# Fitting a minibinder to a DnaD family protein

How can one small protein complement both exposed aromatic rings and a surface of mixed charge? That is the problem posed by this site on a DnaD family protein from an unclassified Spiroplasma. Rings tend to suit nonpolar cover, while charged groups need water or a polar partner. All structures and binding effects here are computed rather than measured, and they may be mistaken.

The target sequence, possibly one domain of the protein: MFELLQRGLVSHSSLLINYYSAIGMNENQLVIALIVLKHSNGNNRVFTPKDFGQYMSISESNIDQEISDLAEKNLIKVNFKTNVILISPMMKKIISHIEAERTVYKDDIQYKFVQEYLNIKLTEREIGILNSYVESGVSRPKMNDLMKTSECDDFASLITVLKNAKSELKKVFTKYDWNA

The starting binder, 93 residues long: SEAEEAALAGMSPEEFEELLELLTAMVEHMFEQAEEMEGMGSESAEELREMAEYLSVLVELAERYRNEGDIERRRRVLARAKRAGKRYLKRFL

The binder lays helix 2 across the site. Its early turns join helix 4 around the target's F173, Y176 and W178, and its later turns meet target residues from N131 to R140. Every trial edits the binder and is compared with the template, the best design so far.

## The target's arginine and aromatic patch

Trial 1 makes E36F, and the modelled interface deteriorates sharply. In the template, E36 of helix 2 lies against the target's S139 and R140, forming a salt bridge with the arginine and hydrogen bonding to its backbone. A phenyl ring can make neither bond, which probably explains why the variant has no reliable binding pose.

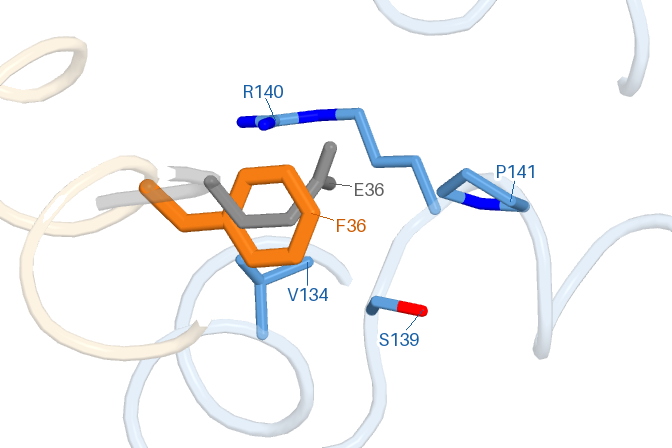
E36F near the target's S139 and R140, with the old side chain gray, the new one orange and target residues blue. These views use one predicted model apiece and draw its polar contacts as dashes; only those that persist from model to model count as bonds in the text.

With L23G and A25D together in trial 2, the modelled interface deteriorates. On helix 2, L23 covers the target's W178 and A25 grazes its F173, but the variant cannot be placed with confidence. Glycine removes nonpolar cover and loosens helices, while aspartate brings charge near a ring. Either could be responsible.

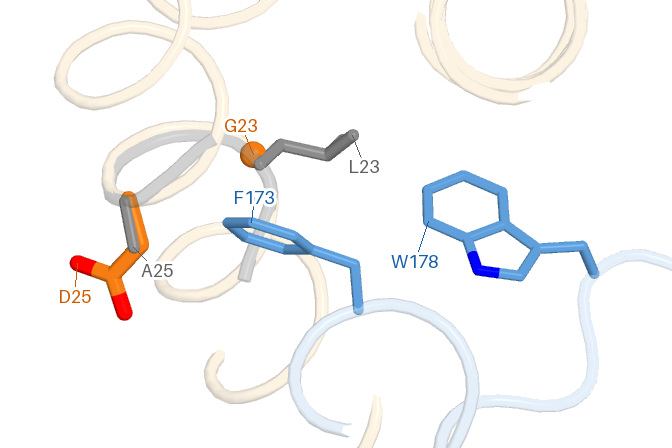
L23G and A25D, laid onto the template's pose, beside the target's F173 and W178.

K82R, in trial 3, leaves the modelled interface about the same. From helix 4, K82 rests on the target's Y176 and W178, with hydrogen bonds to Y176 and the backbone of A180. Arginine keeps the ring contacts and the Y176 bond, and bonds to the target backbone at D177 and W178 instead. Both long, positive side chains seem suitable, and the template keeps lysine.

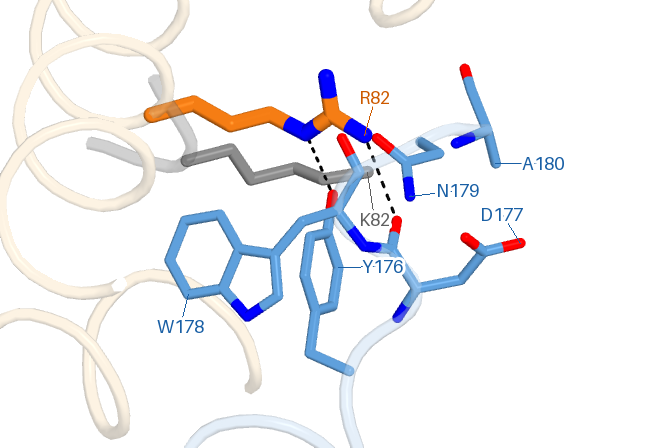
K82R beside the target's Y176, D177, W178 and A180.

## The ends of helix 2 and the binder's tail

Trial 4 introduces M40I, and the modelled interface improves greatly. Near the end of helix 2, methionine touches the target's N131, V134 and E135. Isoleucine stays on N131 and V134 but trades E135 for R140. The binder's S42 now leans on the target's E135, and a hydrogen bond from the binder's E36 backbone to the target's R140 disappears. A compact, branched side chain may fit here with less flexibility to give up. This variant becomes the template.

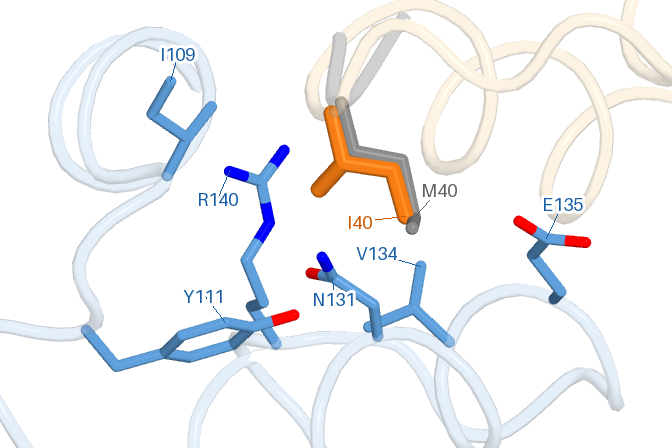
M40I, with the old binder laid onto the new pose, near the target's N131, V134, E135 and R140.

The modelled interface holds roughly level in trial 5, which pairs L22I with S56V. Like leucine, I22 nestles among the target's F173, Y176 and W178, and the binder's E18 gains a contact with Y176. Position 56, on helix 3, has no lasting target contact either way. The aromatic patch appears to accept either isomer, and neither edit is kept.

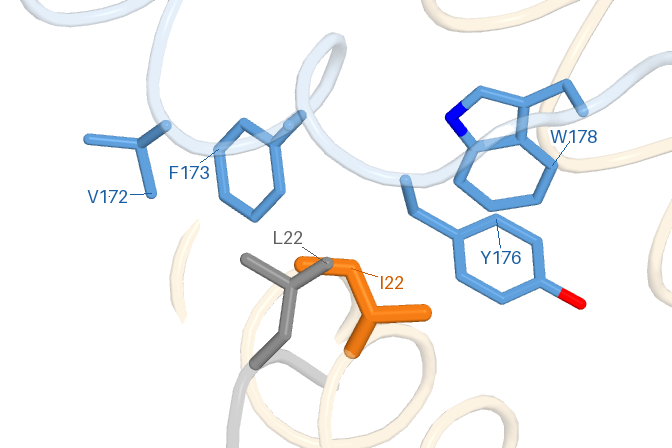
L22I among the target's F173, Y176 and W178.

Trial 6 combines E35K, E53Y and L93K, and the modelled interface deteriorates badly. The pose shifts, and position 35 on helix 2 loses its salt bridge with the target's R102. The terminal L93 lies on the target's L169, K170 and F173, whereas K93 hydrogen bonds to the backbone of target S136. Position 53, on helix 3, stays clear of the target. Lost nonpolar cover at the tail is a plausible cause, though the edits cannot be separated.

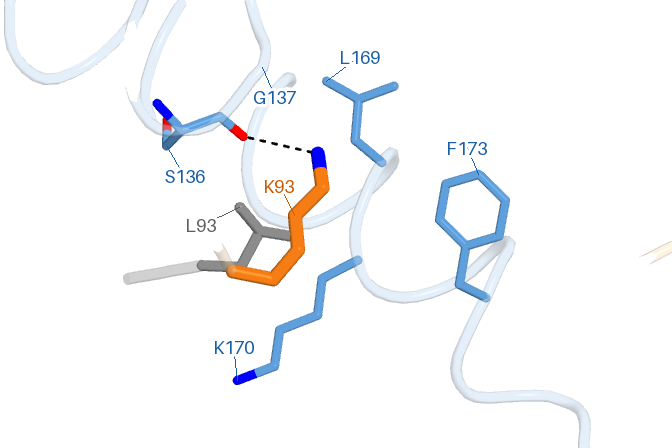
L93K near the target's S136, L169, K170 and F173.

## The polar stretch of helix 2 and its neighbours

Under E36K, in trial 7, the modelled interface deteriorates steeply. No dependable pose remains. Lysine puts a positive charge where glutamate pairs with the target's R140, and it cannot accept a hydrogen bond from the backbone. Attraction has presumably become repulsion.

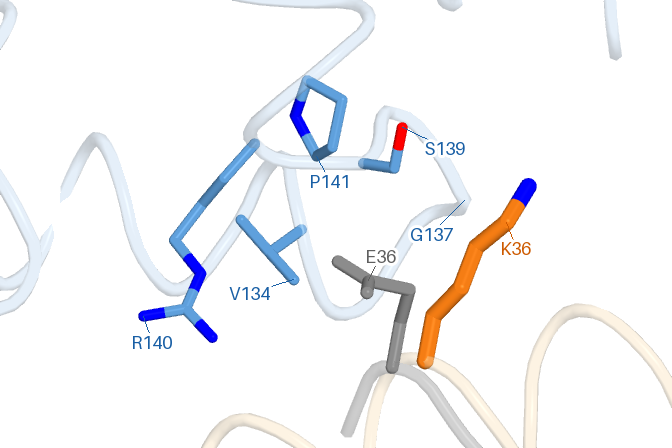
E36K beside the target's S139 and R140.

Trial 8 brings Q33Y, S56M and G85L, and the modelled interface deteriorates severely. In the template, Q33 hydrogen bonds to the backbone of the target's E135 and sits against its G137. G85, on helix 4, just brushes the target's W178, and S56 has no steady partner. Added bulk at 33 or 85 could crowd the interface, but without a trustworthy pose the cause stays open.

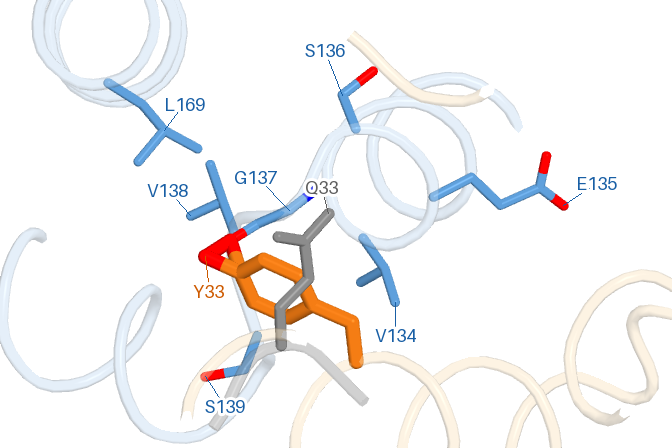
Q33Y near the target's E135, S136 and G137.

Trial 9 tests I40W, and again the modelled interface deteriorates by a wide margin. Isoleucine fits against the target's N131, V134 and R140, while the tryptophan variant finds no convincing placement. The rigid double ring is probably too large for this space, so more nonpolar surface need not mean a better fit.

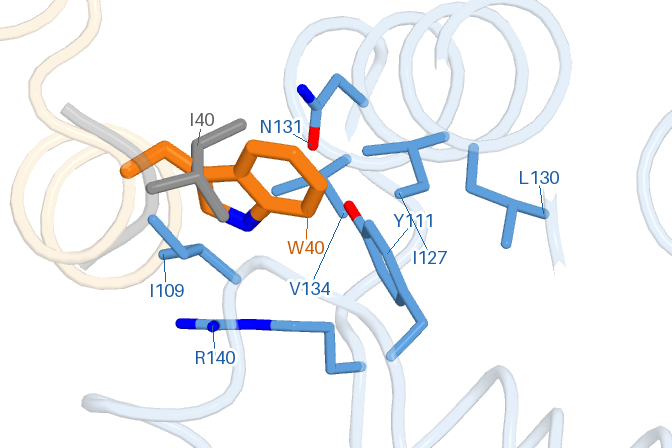
I40W, laid onto the template's pose, near the target's N131, V134 and R140.

When trial 10 applies E36Y, M37R and R49V, the modelled interface deteriorates drastically. Tyrosine removes the acid facing the target's R140, and arginine replaces a methionine resting on its E135. R49, on helix 3, has no regular target contact. The variant's pose is uncertain. The earlier edits at 36 suggest that losing glutamate could suffice, so little can be learned about the other two.

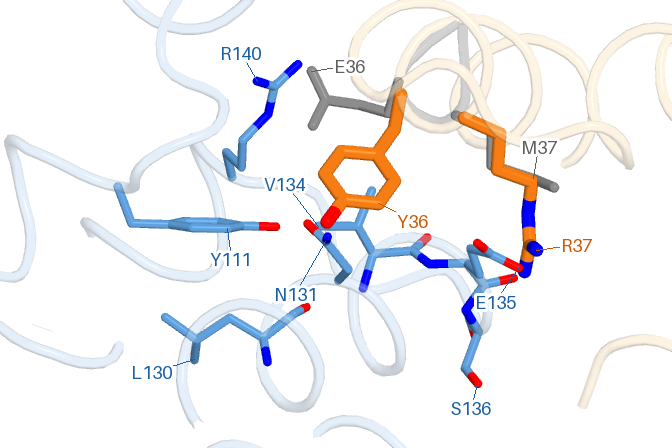
E36Y and M37R, laid onto the template's pose, near the target's V134, E135 and R140.

E38A and S56A, in trial 11, barely change the modelled interface. Neither position holds a steady target contact before or after, so trimming them to alanine seems to cost nothing and add nothing. The template stays as it is.

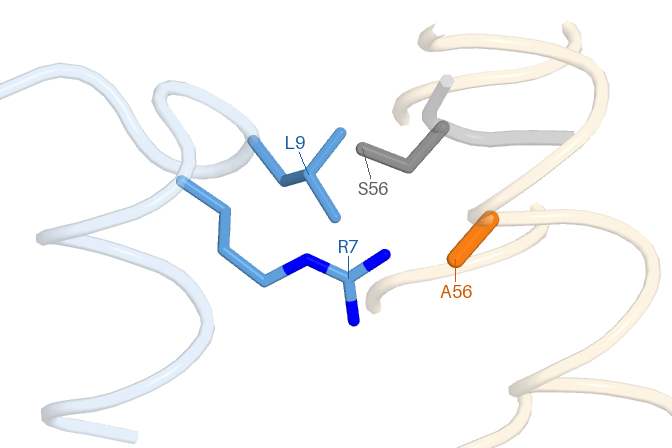
S56A, shown with the target's R7 and L9.

Trial 12 joins A6R with E35R, and the modelled interface improves. Position 6, on helix 1, stays away from the target. R35 gives up the salt bridge with the target's R102 and lies against that residue despite their like charges. The binder's E28 gains a contact with target V10, while its I40 leaves target R140. Arginines can stack on each other, but these contacts do not clearly explain the gain, and neither edit can be credited alone. Both enter the template.

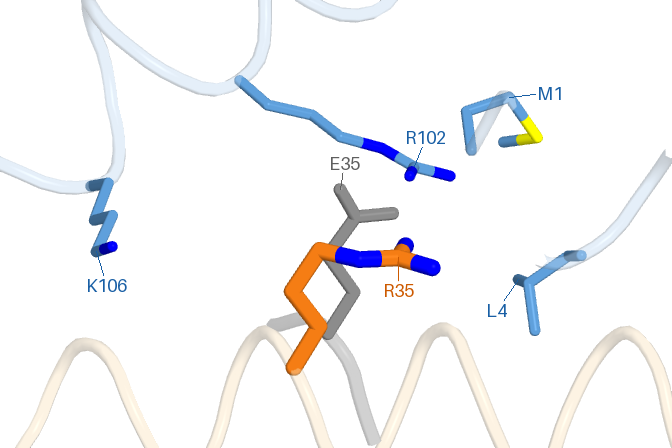
E35R near the target's R102 and K106.

## Helix 4, the tail and the length of helix 2

In trial 13 the edit is K82H, and the modelled interface deteriorates. Histidine still touches the target's Y176 and W178 but loses the hydrogen bonds to Y176 and the A180 backbone. Elsewhere, the binder's I40 gains contacts with target Q110 and R140, while its E28 and F31 leave target V10 and L4. Since arginine is tolerated at 82, the shorter, mostly neutral histidine likely lacks the necessary reach or charge.

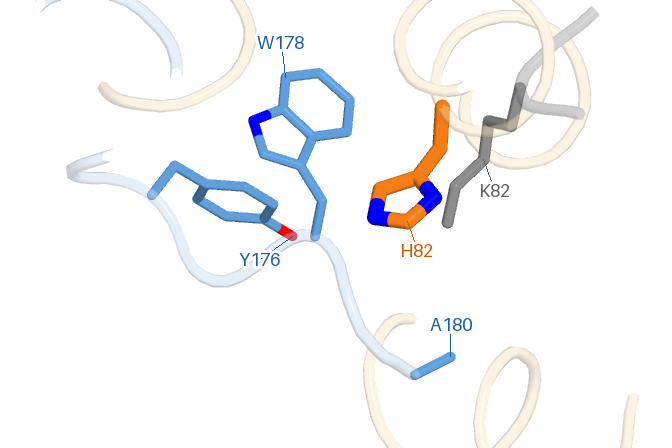
K82H beside the target's Y176, W178 and A180.

Trial 14 makes E36R, and the modelled interface deteriorates heavily. The model cannot settle on a pose once arginine replaces the glutamate bonded to the target's R140. Although the template accommodates arginine at 35, its neighbour appears to need an acid that can engage both the side chain and the backbone of that target residue.

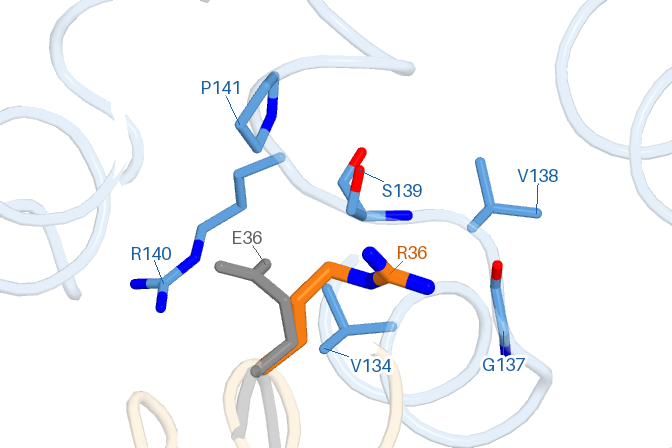
E36R, laid onto the template's pose, beside the target's S139 and R140.

For L19A, E32K and I40M in trial 15, the modelled interface deteriorates sharply, and no credible pose emerges. Alanine shortens a side chain that covers the target's Y176. Lysine reverses a charge at the fringe of the target's R102 and S139, and methionine undoes the earlier gain beside its N131 and V134. Each may contribute, but the starting binder has a pose with M40, so that edit alone is an unlikely explanation.

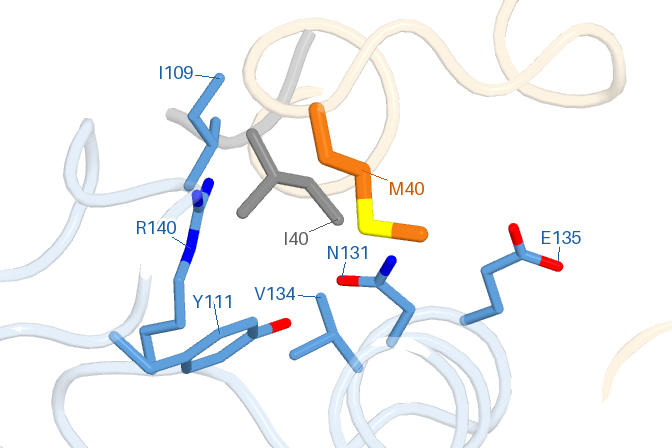
I40M near the target's N131, V134 and R140.

Trial 16, L93I, has little effect on the modelled interface. The terminal leucine touches the target's L169 and F173, while isoleucine touches L169 and K170. Either nonpolar shape seems adequate at the tail, and leucine is retained.

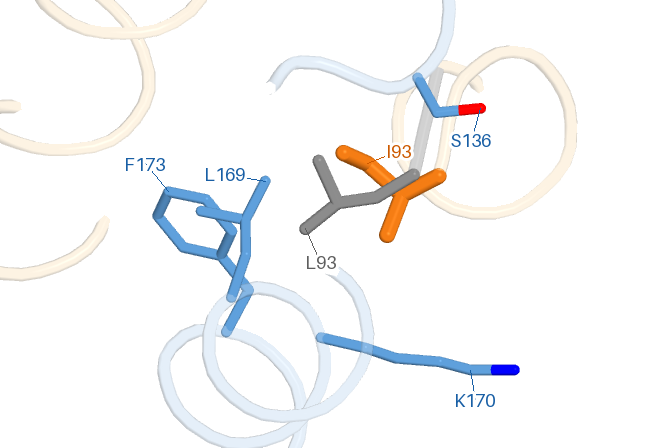
L93I beside the target's L169, K170 and F173.

L19Q and H29Y make up trial 17, where the modelled interface deteriorates greatly. Glutamine only skims the target's Y176, which leucine covers, and the binder's K82 loses its hydrogen bond to that ring. H29 contacts the target's G137, L169 and F173. Tyrosine keeps the first two and bonds to the G137 backbone, but leaves F173. The binder's I40 also regains target R140. Poorer cover of the aromatic patch, from either edit, may outweigh these additions.

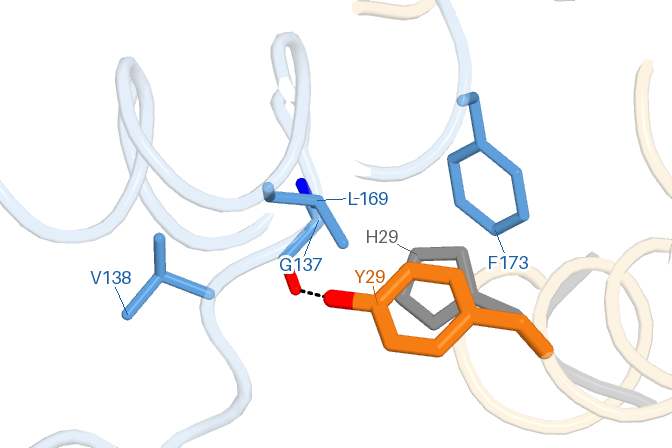
H29Y among the target's G137, L169 and F173.

Trial 18 combines A25L, G39D and Y88F, and the modelled interface improves. L25 rests on the target's F173, which alanine hardly reaches. G39 only grazes the target, whereas aspartate forms salt bridges with its R102, K106 and R140. The binder's I40 touches target R140 again, and position 88, on helix 4, has no steady target contact. Better ring cover and an acid among positive charges are both plausible sources of the gain, though neither is isolated. All three edits are carried forward.

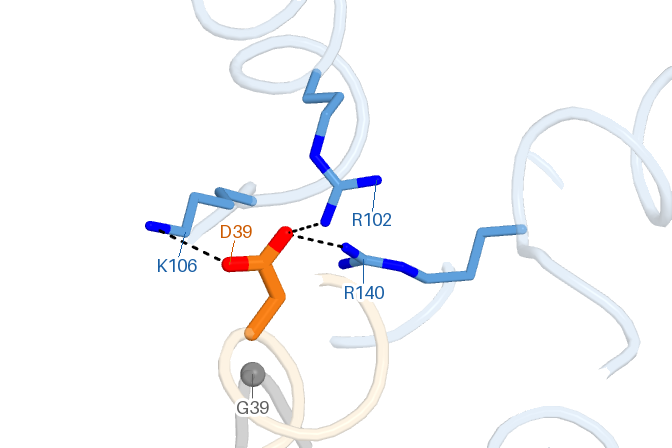
G39D among the target's R102, K106 and R140.

## The assembled interface

The best design overall comes from trial 18 and carries A6R, A25L, E35R, G39D, M40I and Y88F. Its modelled interface is greatly improved over the start and is predicted with confidence. In this complex, the binder's R35 also forms a salt bridge with the target's E99.

Its sequence: SEAEERALAGMSPEEFEELLELLTLMVEHMFEQAREMEDIGSESAEELREMAEYLSVLVELAERYRNEGDIERRRRVLARAKRAGKRFLKRFL

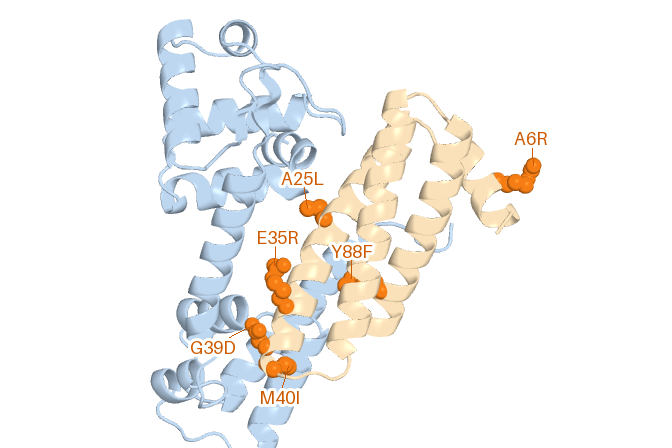
The whole final complex, with the target pale blue, the binder pale orange and side chains that differ from the start as orange spheres.

## What this target wants

The predictions favor nonpolar cover over the target's F173, Y176 and W178, supplied by binder positions 19, 22, 23, 25, 26, 89 and 93. Isoleucine appears tolerated at 22 and 93. Smaller or more polar replacements on this face fare poorly, although they are tested only alongside other edits. At the edge of the patch, position 82 suits a long, positive hydrogen bond donor, lysine or arginine, better than histidine.

Further along helix 2, the clearest predicted preferences are glutamate at 36, facing the target's R140, and compact isoleucine at 40, against its V134. Aspartate at 39 and arginine at 35 belong to improved combinations, and H29 and Q33 hold their contacts along the target's G137 in the best design. The predictions argue against aromatic or positive side chains at 36 and against tryptophan at 40. They favor a binder that shields the rings, answers the positive cluster with well-placed acids and avoids excess bulk where the fit is close.